# Shaping a minibinder against a Prevotella beta-barrel protein

The target is a calycin-like beta-barrel domain-containing protein from an unclassified Prevotella; the sequence may represent one domain.

Target: MKIKSFMTMMMAAVAIVLGTSSCSSSDDDPEAPVASQVAGSYTGTETLTVMGEAEESSETIEFTKATDVAVDVTLPKYGEGMMTVPALPVKGISLTKSGNTITGKLAKYEGTVKTADGAEKAYTISDITVIFSDKNVVMTFTQKYGNMPFAFEGQFTGTRK

Starting 94-residue minibinder: QLKLDPENGEYRIPEFQDENVEINLKVEPRKDGTSEVRFLLKLKDTGEVYPLPIGVRIDKEEDEITEEELLEVLEKKKKTLKKIFEKAKEELSQ

Predicted complex (target, then binder):
Amino acid sequence: MKIKSFMTMMMAAVAIVLGTSSCSSSDDDPEAPVASQVAGSYTGTETLTVMGEAEESSETIEFTKATDVAVDVTLPKYGEGMMTVPALPVKGISLTKSGNTITGKLAKYEGTVKTADGAEKAYTISDITVIFSDKNVVMTFTQKYGNMPFAFEGQFTGTRK
Amino acid sequence: QLKLDPENGEYRIPEFQDENVEINLKVEPRKDGTSEVRFLLKLKDTGEVYPLPIGVRIDKEEDEITEEELLEVLEKKKKTLKKIFEKAKEELSQ
């Protein structure tokens, strides 16, 4: 059942969308912003790949609403003790809905974080693609931290409640 | 033939030493009482040290881990570490 969406704004012609209700009506309360539909905590597996070698970790990643059509995410830290790459915020991932899939895209995010010793490190997260389908997410990205002379390829696959 | 530096607890890996960059390893405790072998990239110009996202858990406390076990971990990861080391040398020699 398809509820009226942005297509009416683009066409300026046909306004009718069947609404309703309700094999299980709470998720059928359409017209929530796309960011509100996908925001939440996803638990799953992050894979960081460097030169063909992958390291997996179990992570919980939270997507938060930034606007009606954008989300923010913080990439998990890695390392132990004093030698840690800290969690890295990424803001402004733009969302587009197509059918039952919401896709997030951001070409590049540049930021800084403070390390435990108070230094600031610049980082760049690029080629961000996030695919939300039902309660599942798949995110891919390229991560470059500080003055490391190369970047890592990241993937996260997770599920929310 | 890992060379332990007693001041910082890092093991030097002789084949990954260069004028611009080093790859060393360190054994660090985990919260559950096991240990993790972590590979570290050191930039010699600045002294900055970065953990690589390459770690191997060992189900032992750090003081129970032998050099033979560390060499086995190194051998399993050596191909990837060599690729990283050569890329780092290339990027830093500009």

The target's site spans strands and loops. It offers nonpolar and aromatic side chains, including Val50, Met51, Tyr78, Met83, Pro149 and Phe150, alongside charged Glu53, Glu55 and Lys121. All structures and binding effects described here are computed, and none has been tested experimentally.

## Trial 1. Leu43Phe + Pro51Tyr + Ile84Leu

Binder Leu43 touches target Asn147, and Ile84 touches target Val50 and Phe150. Binder Pro51 nestles against target Tyr78, Met83, Thr84 and Val85, its backbone hydrogen-bonded to Tyr78.

The calculation strongly disfavors the combination, so the start remains the working design. Tyr51 meets target Tyr78, Gly79 and Glu80 but loses proline's hydrogen bond and other partners. That may be costly, although no mutation is isolated.

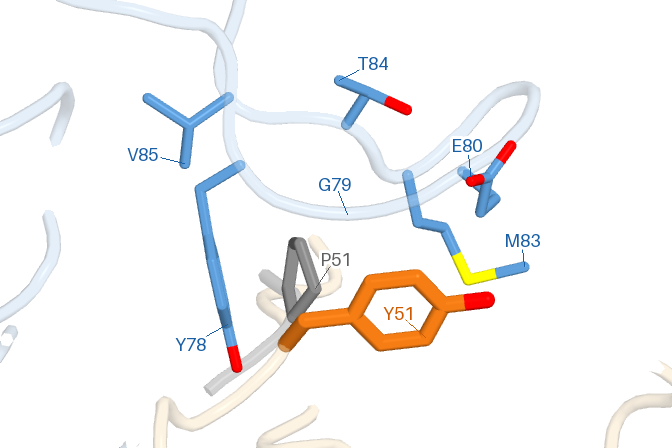
Pro51Tyr (old side chain gray, new orange) with target Tyr78, Gly79, Glu80 and Met83 (blue). In every panel, a dashed line is a polar contact in that particular model; the text counts only contacts that most of the models share.

## Trial 2. Glu10Ile + Lys42Arg + Thr80Ser

Thr80, on the binder's helix, touches target Glu53; the other two residues have no steady target partner.

These mutations are expected to help and are carried forward. Ser80 hydrogen-bonds to target Glu53, and binder Arg38 gains a salt bridge to target Glu55. Better pairing with these acids is a plausible explanation, but individual contributions are unknown.

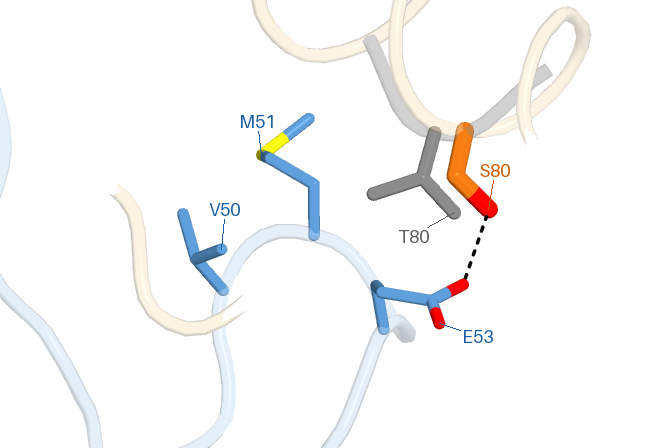
Thr80Ser with target Val50, Met51 and Glu53.

## Trial 3. Ala88Val

On the helix, Ala88 only grazes target Pro149 and Phe150.

Valine is disfavored, and alanine stays. Val88 rests against target Pro149, but binder Arg38 loses its salt bridge, suggesting that the added bulk shifts the interface.

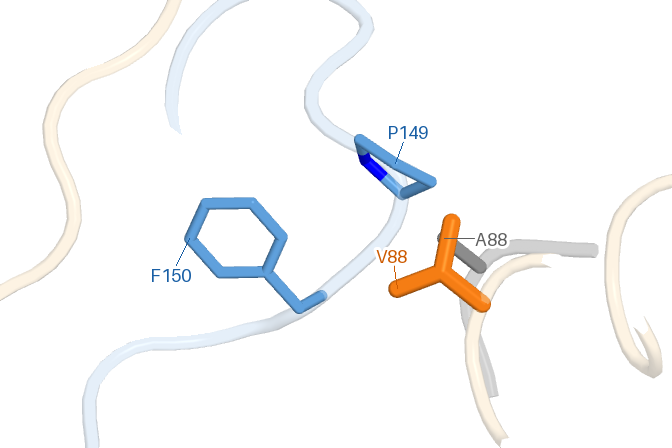
Ala88Val with target Pro149 and Phe150.

## Trial 4. Pro51Asn

Binder strand residue Pro51 contacts target Tyr78, Gly79 and Met83 through Val85.

The mutation is expected to hurt and is dropped. Of those target partners, Asn51 keeps only Tyr78. A polar amide probably fits this largely nonpolar loop less well than proline's ring.

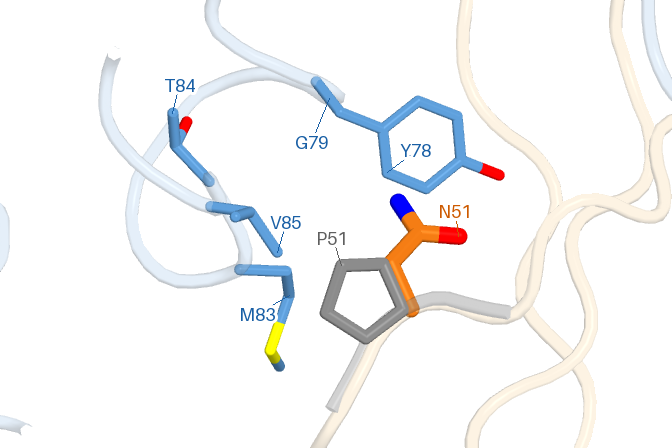
Pro51Asn with target Tyr78, Met83 and Val85.

## Trial 5. Pro53Trp

In a binder loop, Pro53 lies against target Leu48, Val50 and Phe152.

The calculation disfavors tryptophan, leaving the working design unchanged. Trp53 reaches target Glu55, Tyr78 and Phe150, while binder Lys77 replaces Arg38 as the salt-bridge partner of Glu55. Added contact may not compensate for losing proline's compactness and rigidity.

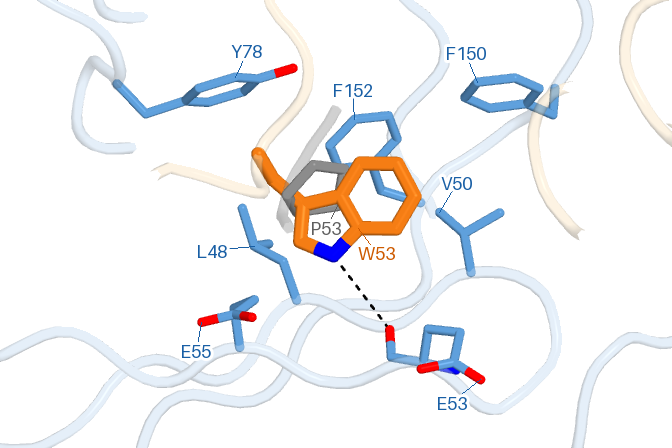
Pro53Trp with target Val50, Glu55, Tyr78, Phe150 and Phe152.

## Trial 6. Leu40Phe

Leu40 projects from a binder strand onto target Met83.

Phenylalanine is favored and joins the working design. It keeps the same partner, while binder Arg38 and the Leu52 backbone gain hydrogen bonds to target Tyr78, replacing the one from binder Pro51. Aromatic rings pair well with methionine, which may help seat this target loop.

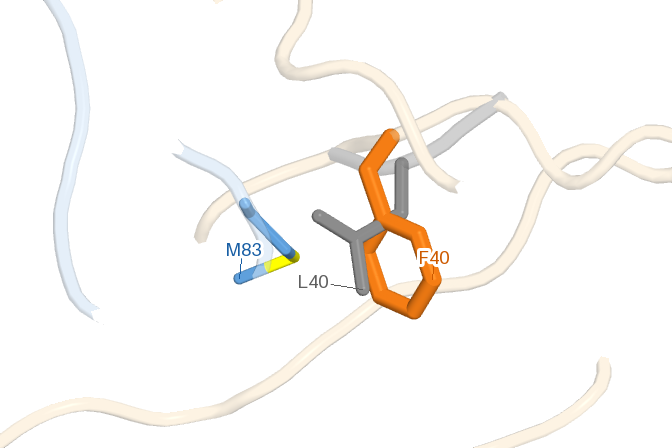
Leu40Phe with target Met83.

## Trial 7. Leu52Ser + Lys83Phe

Binder loop residue Leu52 covers target Phe150 and bonds through its backbone to Tyr78. Helix residue Lys83 skims target Met51.

The pair is expected to hurt badly and is discarded. Phe83 engages target Met51, while Ser52 keeps the backbone bond but loses target Phe150. Lost hydrophobic cover is one possible cause.

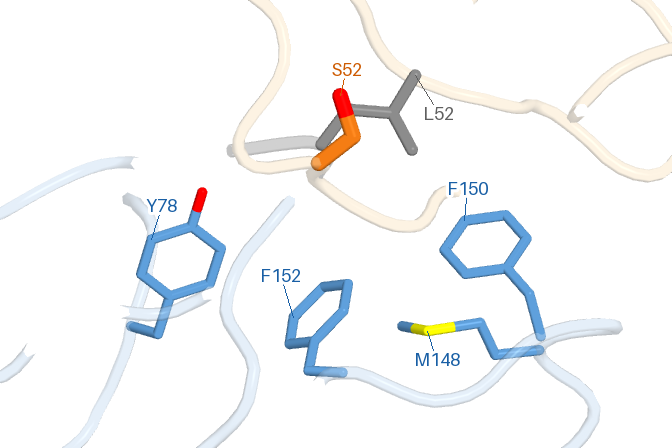
Leu52Ser with target Tyr78, Met148, Phe150 and Phe152.

## Trial 8. Arg38Val + Ser80His + Ala88Tyr

From a binder strand, Arg38 links target Glu55 and Tyr78. Ser80 hydrogen-bonds to target Glu53, and Ala88 brushes target Pro149 and Phe150.

Strongly disfavored, this set is not retained. His80 bonds to the target backbone and Tyr88 presses on target Pro149 and Phe150, but Val38 exchanges both polar links for contact with target Met83. That loss, or crowding along the helix, may outweigh the gains.

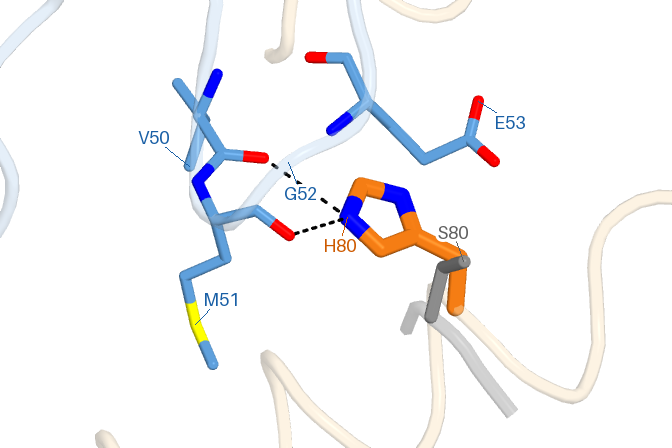
Ser80His with target Val50, Met51, Gly52 and Glu53.

## Trial 9. Val49Asn + Gly55Phe

Both positions lie in binder strands: Val49 touches target Met82 and Met83, while Gly55 scarcely reaches target Glu55.

The calculation favors the pair, and both enter the working design. Asn49 keeps target Met82, Phe55 lies against target Glu55, and binder Pro53 gains contact with target Glu53 through Glu55. Broader coverage of that strand may explain the gain.

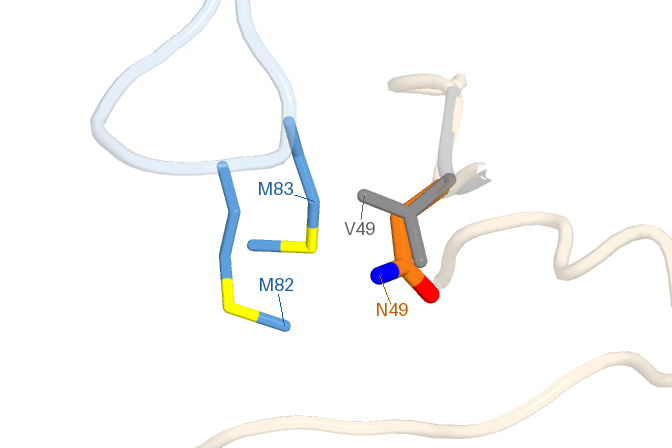
Val49Asn with target Met82 and Met83.

## Trial 10. Phe40Asn + Pro51Phe

Binder Phe40 and Pro51 share target Met83, and the proline also touches target Tyr78 and Val85.

These changes are expected to hurt greatly; neither is kept. Both new residues reach target Met83, but Phe51 loses proline's other partners and binder Arg38 loses its polar links. The larger ring may displace the target loop, though asparagine could also contribute.

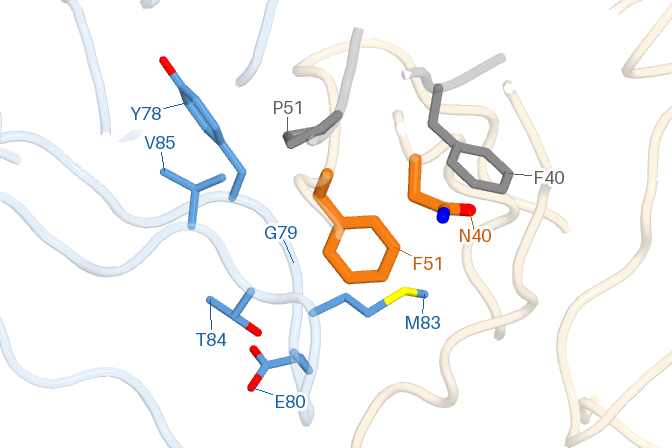
Phe40Asn + Pro51Phe with target Tyr78, Gly79, Met83 and Val85.

## Trial 11. Leu43Phe + Lys87Asn

Binder strand residue Leu43 meets target Asn147, and helix residue Lys87 meets target Met51.

The working design stands, as the pair is heavily disfavored. Both contacts survive, and Phe43 adds target Pro149. The modest shifts elsewhere do not readily explain so large a penalty.

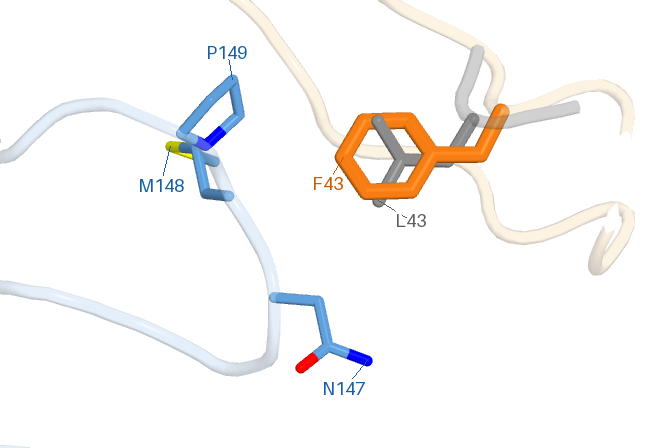
Leu43Phe with target Asn147, Met148 and Pro149.

## Trial 12. Asn49Val + Ile84Val

Asn49 touches target Met82, while helix residue Ile84 contacts target Val50, Met51 and Phe150.

The calculation is essentially indifferent, so the working design stays. Val49 regains target Met83 and Val84 loses target Val50. These effects may be small or may cancel.

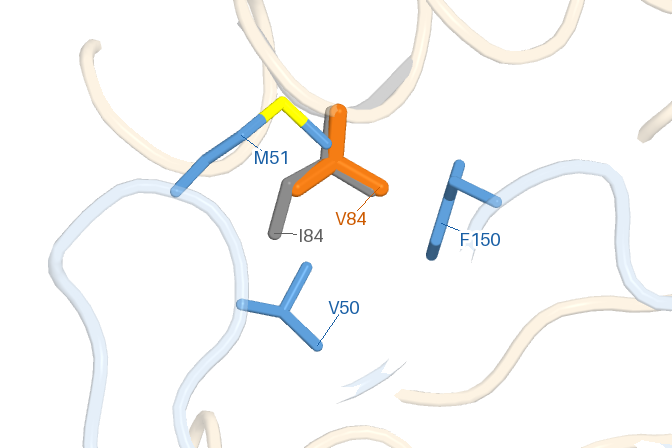
Ile84Val with target Val50, Met51 and Phe150.

## Trial 13. Glu48Lys + Pro53Met + Ile84Leu

Binder strand residue Glu48 forms a salt bridge with target Lys121 and a hydrogen bond with Asn147. Binder Pro53 and Ile84 share target Val50, among other partners.

The set is expected to hurt severely and is dropped. Lys48 loses both polar links, Met53 adds target Leu48 and Tyr78, and Leu84 loses target Val50. Reversing the charge beside target Lys121 is a likely contributor.

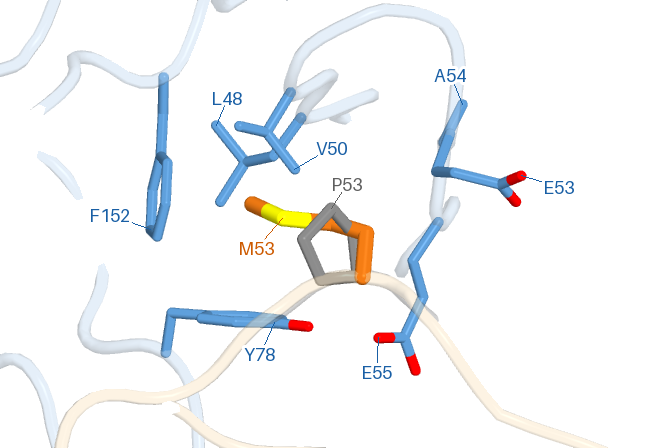
Pro53Met with target Leu48, Val50, Tyr78 and Phe152.

## Trial 14. Glu69Asp + Ser80Gly

On the helix, Glu69 has no lasting target contact, while Ser80 hydrogen-bonds to target Glu53.

The calculation disfavors the pair, which is set aside. Gly80 loses the bond, and glycine's flexibility may also weaken the helix, although its effect is not isolated.

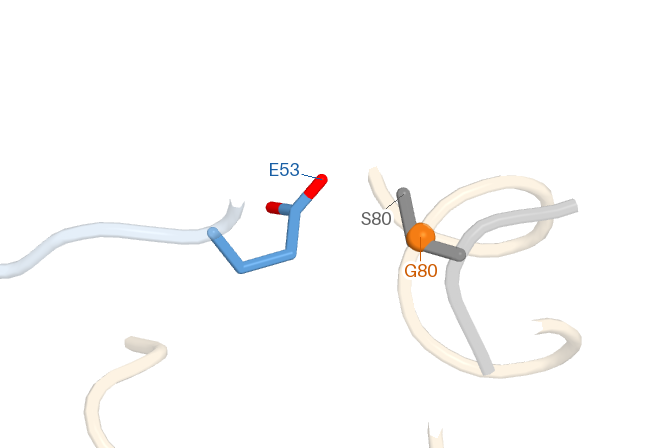
Ser80Gly with target Glu53.

## Trial 15. Arg38Trp

Arg38 pairs with target Glu55 and hydrogen-bonds to target Tyr78.

Tryptophan is expected to hurt, so arginine remains. Trp38 rests on target Gly79 and Glu80 instead, suggesting that neutral bulk cannot replace those polar links.

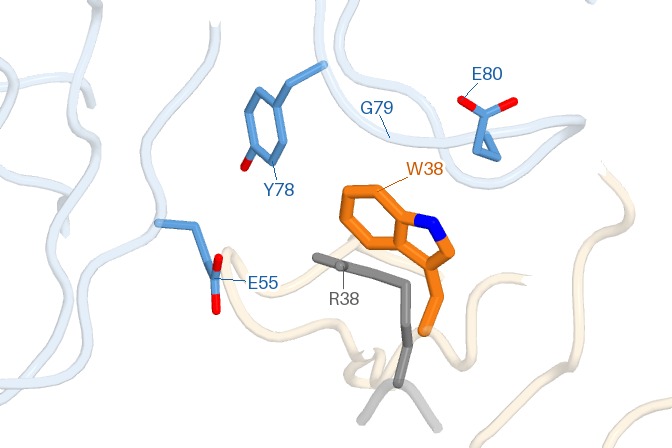
Arg38Trp with target Glu55, Tyr78, Gly79 and Glu80.

## Trial 16. Asn49Tyr + Ser80Asn + Glu91Met

Binder Asn49, Ser80 and Glu91 contact target Met82, Glu53 and Pro149, respectively.

The predicted effect is roughly neutral, and the mutations are not adopted. Tyr49 adds target Met83, Asn80 preserves the hydrogen bond, and Met91 still touches target Pro149. The replacements probably do much the same jobs.

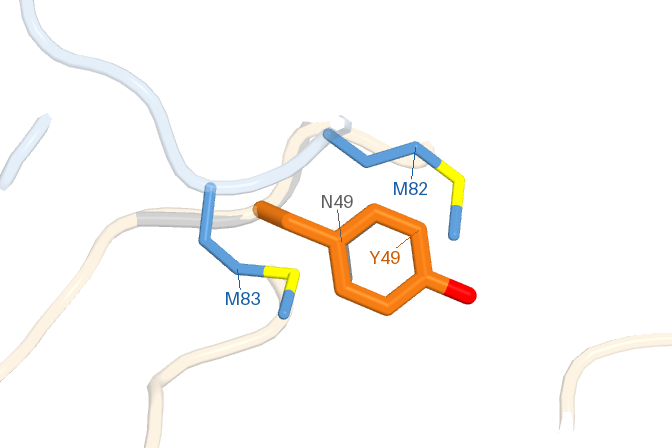
Asn49Tyr with target Met82 and Met83.

## What this target wants from a binder

The best design carries Glu10Ile + Leu40Phe + Lys42Arg + Val49Asn + Gly55Phe + Thr80Ser. The calculation strongly favors it over the start and models its interface with confidence.

Final sequence: QLKLDPENGIYRIPEFQDENVEINLKVEPRKDGTSEVRFFLRLKDTGENYPLPIFVRIDKEEDEITEEELLEVLEKKKKSLKKIFEKAKEELSQ

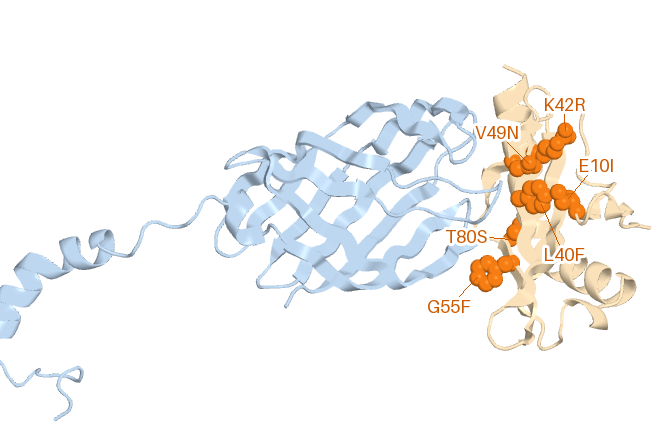
The final complex, with target pale blue, binder pale orange and mutated side chains as orange spheres.

The predictions favor a compact nonpolar center on the binder: Pro51 against target Tyr78, Met83 and Val85, Leu52 over target Phe150, and Pro53 beside target Val50 and Phe152. Around it, they favor aromatic Phe40 on target Met83 and small Ala88 by target Pro149. Binder Phe55 may also help, while Leu41 and Tyr50 cover the target's Asn147–Phe150 loop but were never varied.

The favored polar arrangement places Arg38 opposite target Glu55, Glu48 opposite target Lys121, and a small hydrogen-bond donor at binder position 80 opposite target Glu53; the last two rest on combined mutations. Binder positions 49 and 91 appear tolerant.

The predictions argue against replacing either central proline, enlarging Ala88, or trading salt bridges for bulk. Leu43Phe and Ile84Leu also warrant caution, since they appear only in strongly disfavored combinations.